Interviewer: An isoleucine stands out in a glycine-rich loop of our target, the Co2+/Mg2+ efflux protein ApaG from Bacteroidota. Here are the sequences, each numbered sequentially rather than by an antibody scheme.

Target: MPMTSDLSSKVTEGIRVNVRCTYVHDESSPRHHYFLFAYKISIINESPFPVQLLRRCWHITDGYGQKREVKGKGVIGKQPHIPPGQSHEYVSGVDFTGPIGRMQGHYIMKRTTDNSLLKVEIPPFVLCYPFLNN

Starting nanobody: EVQLVESGGGQVETGGSLRLSCQASGSTYRINHMAWFRQRPGKEREFVATINMRLGLITYGSSVKGRFTISRDNAKSTVYLQMNSLKPEDTAVYYCYAEDYYDDSWGQGTQVTVSS

Designer: Every structure and outcome here is computed, and none is measured. The starting nanobody has no reliable pose on the target. Each step alters the baseline, the best design so far.

Interviewer: Take binder Asn32→Glu/Thr50→Val, in CDR1 and CDR2, with no known contacts to lose. What happens to affinity?

Designer: Predicted affinity decreases. Neither new residue finds a dependable position, so contacts offer no explanation.

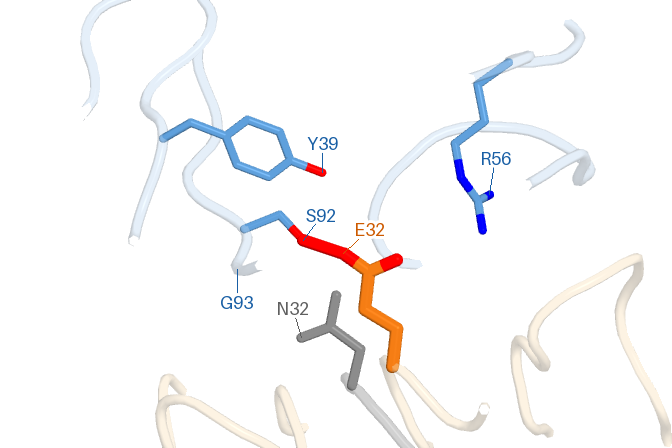
Asn32→Glu near target Tyr39, Arg56, Ser92 and Gly93, with the old side chain gray, the new one orange and the target blue. Throughout, dashed lines are the polar contacts of just the one model drawn; the text follows the consensus of the predictions, so the two can differ.

Interviewer: Is complex formation favoured by Arg54→Phe, at an equally unplaced CDR2 position?

Designer: Disfavoured, in the prediction. Trading a charge for a ring leaves the pose uncertain.

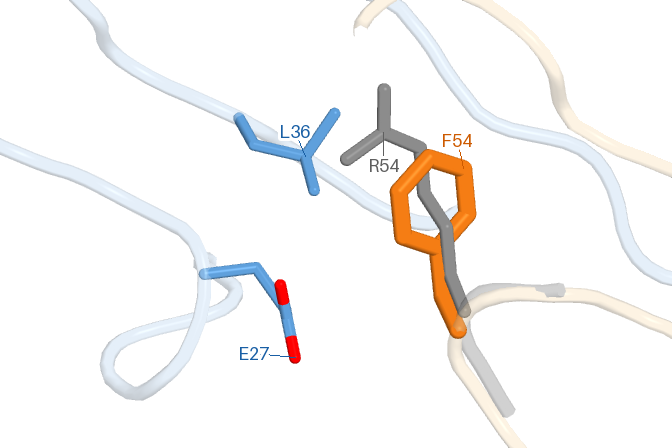
Arg54→Phe near target Glu27 and Leu36, the old binder overlaid on the new pose.

Interviewer: Will Arg54→Asn/Glu99→Asp, shortening unplaced side chains in CDR2 and CDR3, let the binder engage more strongly?

Designer: No, less strongly as modelled, and still without a settled interface.

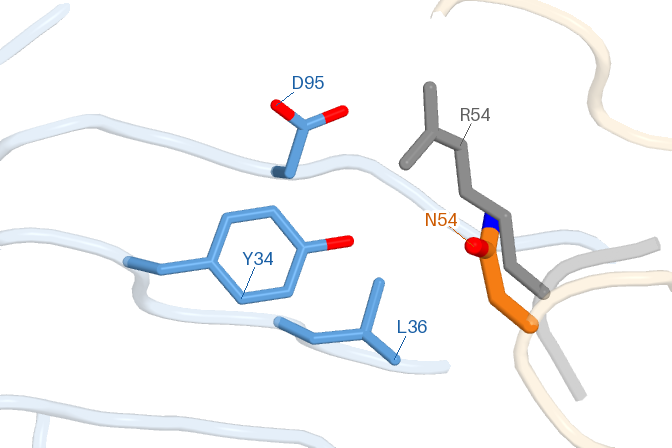
Arg54→Asn with target Tyr34, Leu36 and Asp95.

Interviewer: What does Glu99→His alone do to affinity?

Designer: Computed affinity falls. Histidine removes the negative charge but gains no trustworthy contact.

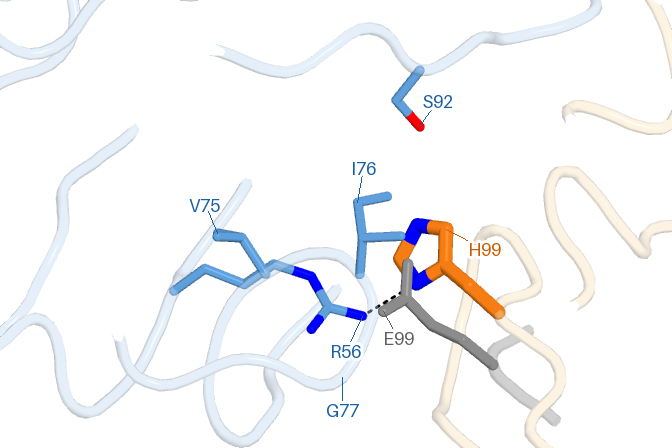
Glu99→His with target Arg56, Ile76 and Ser92.

Interviewer: Does Thr50→Ile, at that unplaced CDR2 position, favour the complex?

Designer: It is predicted to disfavour it. The larger, greasier side chain leaves the pose unresolved.

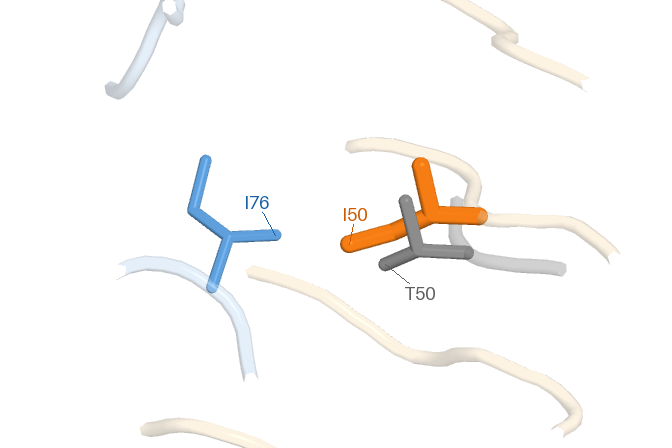
Thr50→Ile beside target Ile76.

Interviewer: Will Glu99→Leu strengthen engagement?

Designer: No, weaker engagement is expected, again with no pose firm enough to say why. The starting design remains the baseline.

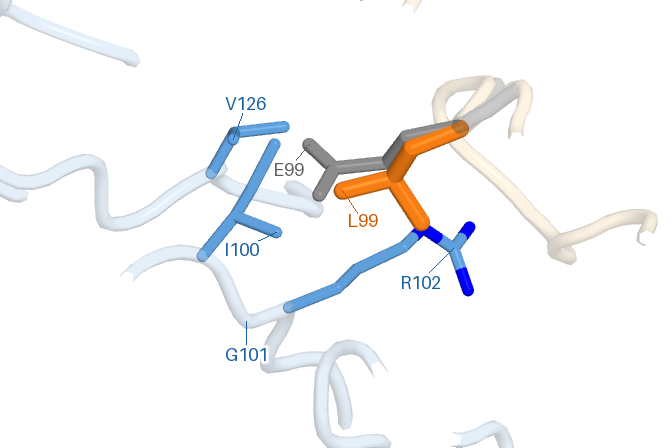
Glu99→Leu near target Ile100, Gly101, Arg102 and Val126, the old binder overlaid on the new pose.

Interviewer: How does affinity respond to Tyr97→Phe/Asp100→Ser/Asp103→Gly, all in CDR3 and without established partners?

Designer: Predicted affinity increases, a credible pose appears, and this becomes the baseline. Phe97 rests against the target's loop residues Ile76 and Gly77, while Ser100 grazes target Val70 and Gly103 target Lys71. A nonpolar ring plausibly suits that loop, but the changes come together, so none earns sole credit.

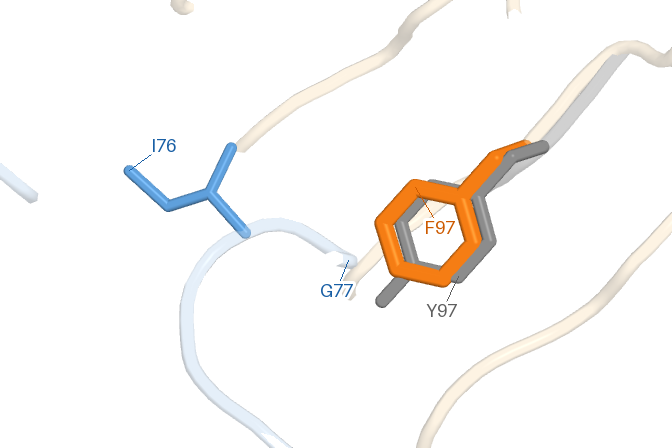
Tyr97→Phe with target Ile76 and Gly77.

Interviewer: Binder Asp104, in CDR3, now forms a salt bridge with target Arg56. Is the complex favoured by Asp104→Glu?

Designer: Disfavoured, by the prediction, and the pose becomes unreliable. The charge is unchanged, so the extra length probably fits less well.

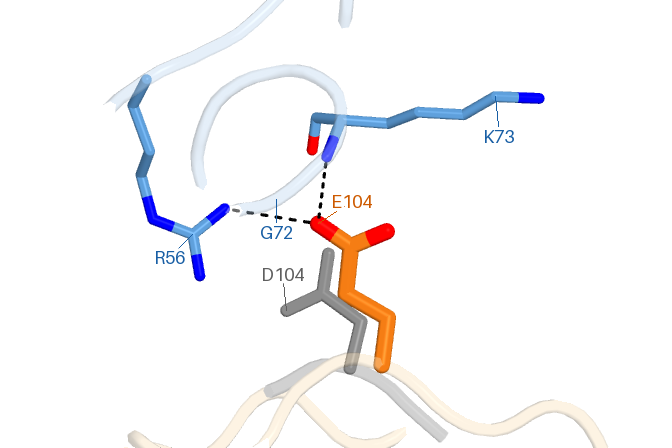
Asp104→Glu with target Arg56, Gly72 and Lys73.

Interviewer: Will Phe97→Leu, replacing the ring against target Ile76 and Gly77, give stronger engagement?

Designer: No, far weaker as modelled, with no dependable pose. Leucine is also hydrophobic, which suggests that the ring's broad, flat face matters. Glycine, lacking a side chain, leaves backbone open for such a face.

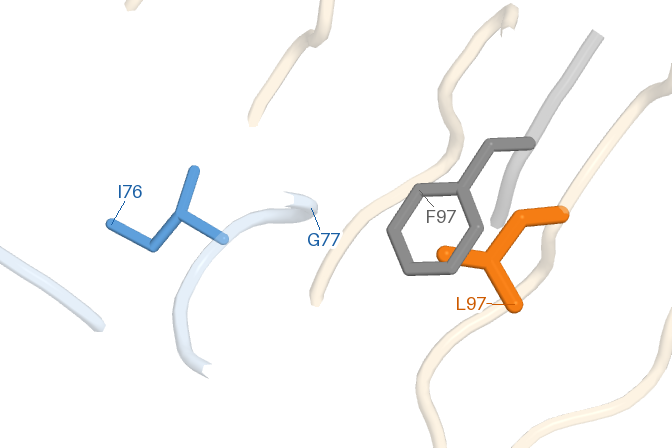
Phe97→Leu with target Ile76 and Gly77.

Interviewer: Binder Asn52, in CDR2, brushes the target strand from Val91 to Gly93. What does Asn52→Ser/Phe97→Tyr do to affinity?

Designer: Computed affinity decreases and the pose loses definition. The restored hydroxyl may sit poorly against the target loop, though Ser52 could equally be responsible.

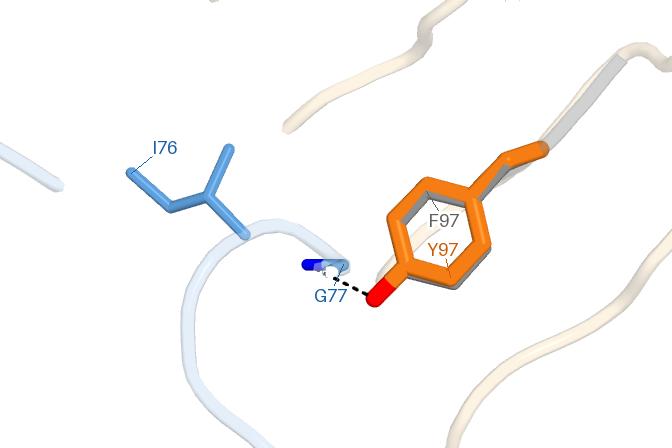
Phe97→Tyr with target Ile76 and Gly77.

Interviewer: Binder Arg54 lies against target Leu36 and pairs with target Asp95, while Tyr102 in CDR3 has no consistent partner. Does Arg54→Phe/Tyr102→Asp favour the complex?

Designer: It is strongly favoured in the prediction and becomes the baseline. Phe54 contacts target Glu27 and Leu36, and Asp102 makes a salt bridge with target Arg68. Phe54 alone hurt the starting design, so either it needs the altered CDR3 or Asp102 supplies the gain.

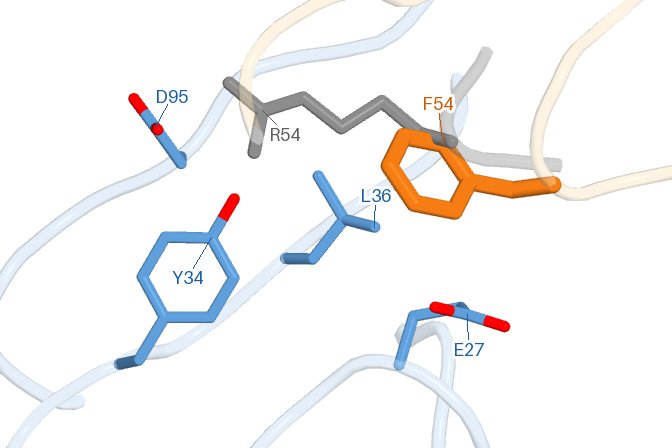
Arg54→Phe with target Glu27, Tyr34, Leu36 and Asp95.

Interviewer: Will Asp102→Trp, at the residue paired with target Arg68, tighten engagement?

Designer: No, it is expected to loosen it. Tryptophan, like the earlier tyrosine, finds no lasting contact, so an acid seems more useful here than bulk.

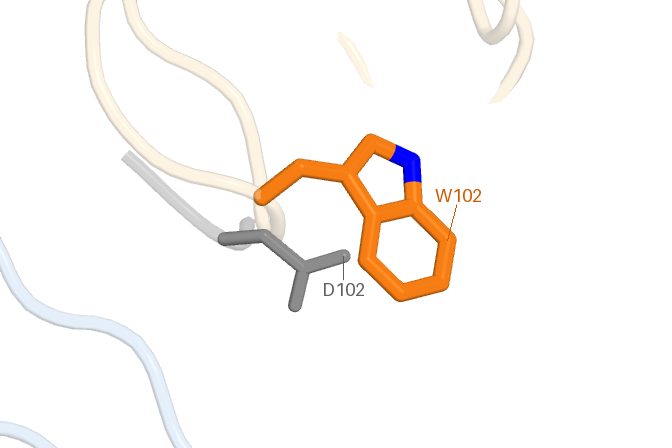
Asp102→Trp, the old binder overlaid on the new pose, with no target residue close enough to draw.

Interviewer: Binder Phe54 touches target Glu27 and Leu36, and Gly103 just reaches target Arg56 and Val70. How does Phe54→Ile/Gly103→Ala affect affinity?

Designer: Predicted affinity drops sharply. Ile54 meets target Val24, Leu36 and Gly93 but not Glu27, and Ala103 holds no contact. Binder Asn32 gains packing on target Gly93, and Asn52 a hydrogen bond to the backbone of target Val91, yet these do not compensate. The loss may reflect the missing ring, glycine's lost flexibility, or both.

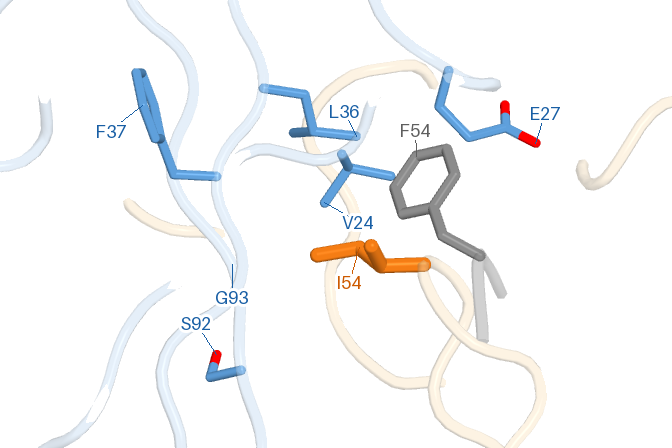
Phe54→Ile with target Val24, Glu27, Leu36 and Gly93.

Interviewer: Binder Glu99 hydrogen-bonds to target Ser92, and Asp104 pairs with target Arg56. Is the complex favoured by Glu99→Ile/Asp104→Ser?

Designer: Heavily disfavoured, as computed, and no reliable pose survives. Isoleucine's side chain cannot hydrogen-bond and serine cannot form a salt bridge, so either loss could explain it.

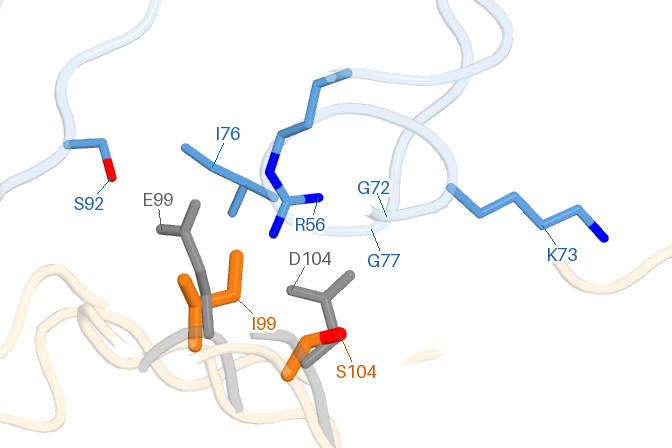
Glu99→Ile/Asp104→Ser with target Arg56, Ile76 and Ser92, the variant overlaid on the earlier pose.

Interviewer: Binder Tyr101, in CDR3, lies across target Leu36, Gly93, Val94 and Asp95. Will Tyr101→Arg engage more strongly?

Designer: Yes, much more strongly in the model, and it becomes the baseline. Arg101 keeps the packing on target Leu36, Val94 and Asp95, adding a salt bridge to Asp95 and a hydrogen bond to target Tyr34. Its long stem apparently covers the nonpolar patch while its tip answers the acid. Binder Asn32 also settles against target Gly93, and Phe54 against target Ser92.

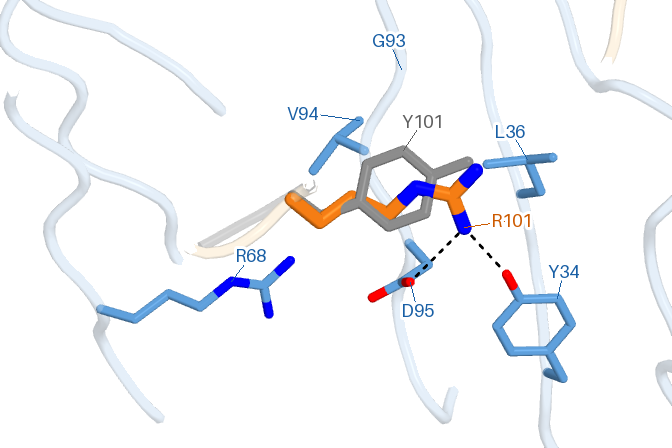
Tyr101→Arg with target Tyr34, Leu36, Val94 and Asp95.

Interviewer: Binder His33, in CDR1, contacts target Ile76 and Ser92 and hydrogen-bonds to the backbone of target Val91. Asp104 still pairs with target Arg56. What does His33→Glu/Asp104→Glu do to affinity?

Designer: Predicted affinity falls steeply. Glu33 keeps only target Ile76, and binder Phe54 leaves target Glu27, although binder Glu99 and Arg101 gain some packing. Glu104 retains the salt bridge, so histidine's lost hydrogen bond is a plausible cause, but Glu104 also hurt on its own.

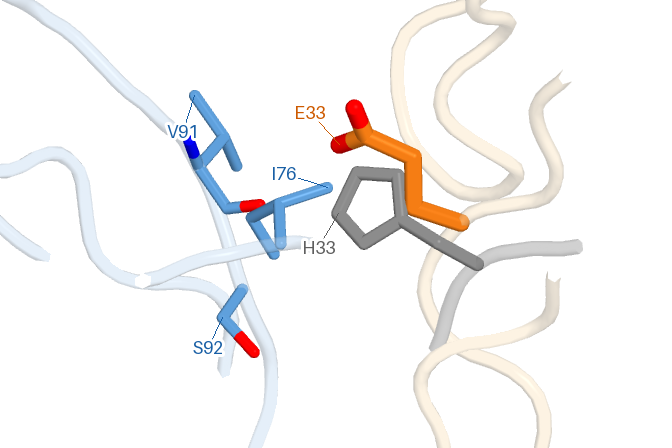
His33→Glu with target Ile76, Val91 and Ser92.

Interviewer: Does Phe97→Val/Asp104→Glu, at the contacts with the target's Ile76 loop and Arg56, favour the complex?

Designer: It is strongly disfavoured in the prediction, and the pose is no longer credible. That fits the earlier losses from Leu97 and Glu104, without separating their shares.

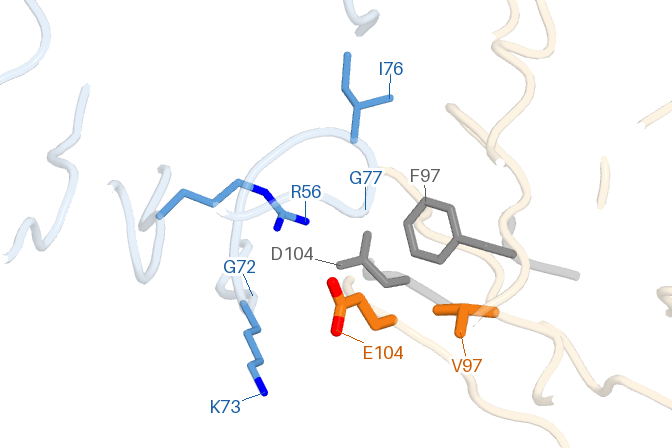
Phe97→Val/Asp104→Glu with target Arg56, Ile76 and Gly77.

Interviewer: Binder Tyr29, in CDR1, leans on target Tyr34, and Gly103 had only glancing contact with target Arg56 and Val70. Will Tyr29→Phe/Gly103→Ala strengthen engagement?

Designer: No, it is modelled as weaker. Neither new residue keeps a contact. Binder Arg30 switches from target Asp95 to Glu27, Asn32 loses its hydrogen bond to target Ser92, and Arg101 nears the like-charged target Arg68. These small changes seem to shift the interface, and I cannot assign the cost to either.

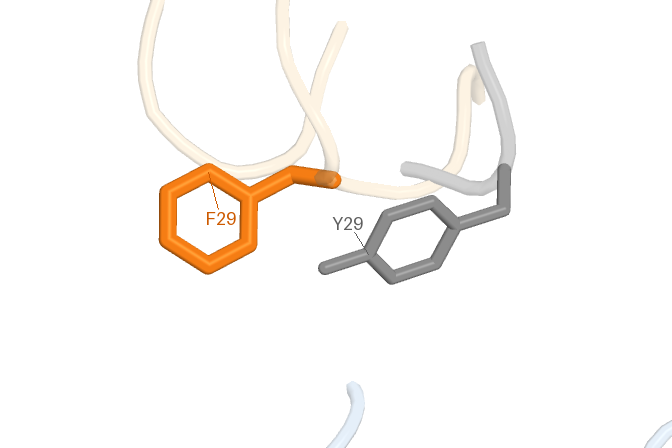
Tyr29→Phe, the old binder overlaid on the new pose, with no target residue close enough to draw.

Interviewer: Which design comes out best?

Designer: The one carrying Arg54→Phe/Tyr97→Phe/Asp100→Ser/Tyr101→Arg/Tyr102→Asp/Asp103→Gly. It is predicted to bind far better than the start, with a confidently modelled interface.

Its sequence: EVQLVESGGGQVETGGSLRLSCQASGSTYRINHMAWFRQRPGKEREFVATINMFLGLITYGSSVKGRFTISRDNAKSTVYLQMNSLKPEDTAVYYCFAESRDGDSWGQGTQVTVSS

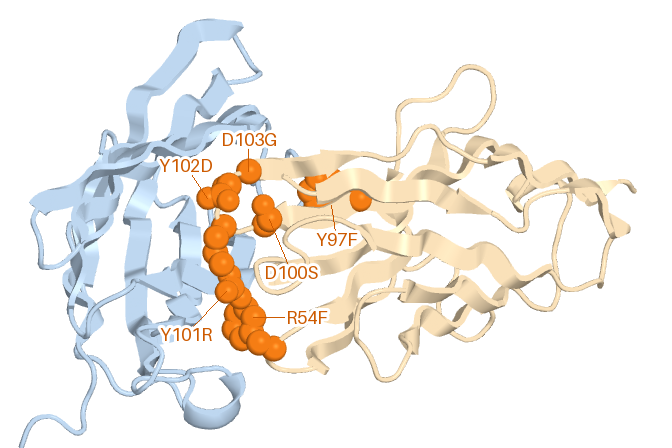
The whole final complex, target pale blue and binder pale orange, with side chains that differ from the start as orange spheres.

Interviewer: What does this target want from a binder?

Designer: The predictions favour phenylalanine at binder position 97, against target Ile76 and Gly77, with framework Phe37 and Phe47 covering the same loop out to target Lys78. Binder Phe54 spreads over the strand surface around target Leu36, though its benefit is never isolated.

They also favour matched charges: binder Arg101 at target Asp95, and the short Asp104 at target Arg56. Binder Asp102 does better than tryptophan, although its bridge to target Arg68 is not among the final design's contacts. Binder Asn32, His33 and Glu99 supply hydrogen bonds along the target strand from Val91 to Gly93, and Tyr29 meets target Tyr34.

In the binder, the predictions argue against aliphatic replacements at 97 and against lengthening Asp104. Less certainly, since those changes come paired, they discourage losing His33 or the ring at 54, removing the acids at 99 and 104, or enlarging Gly103.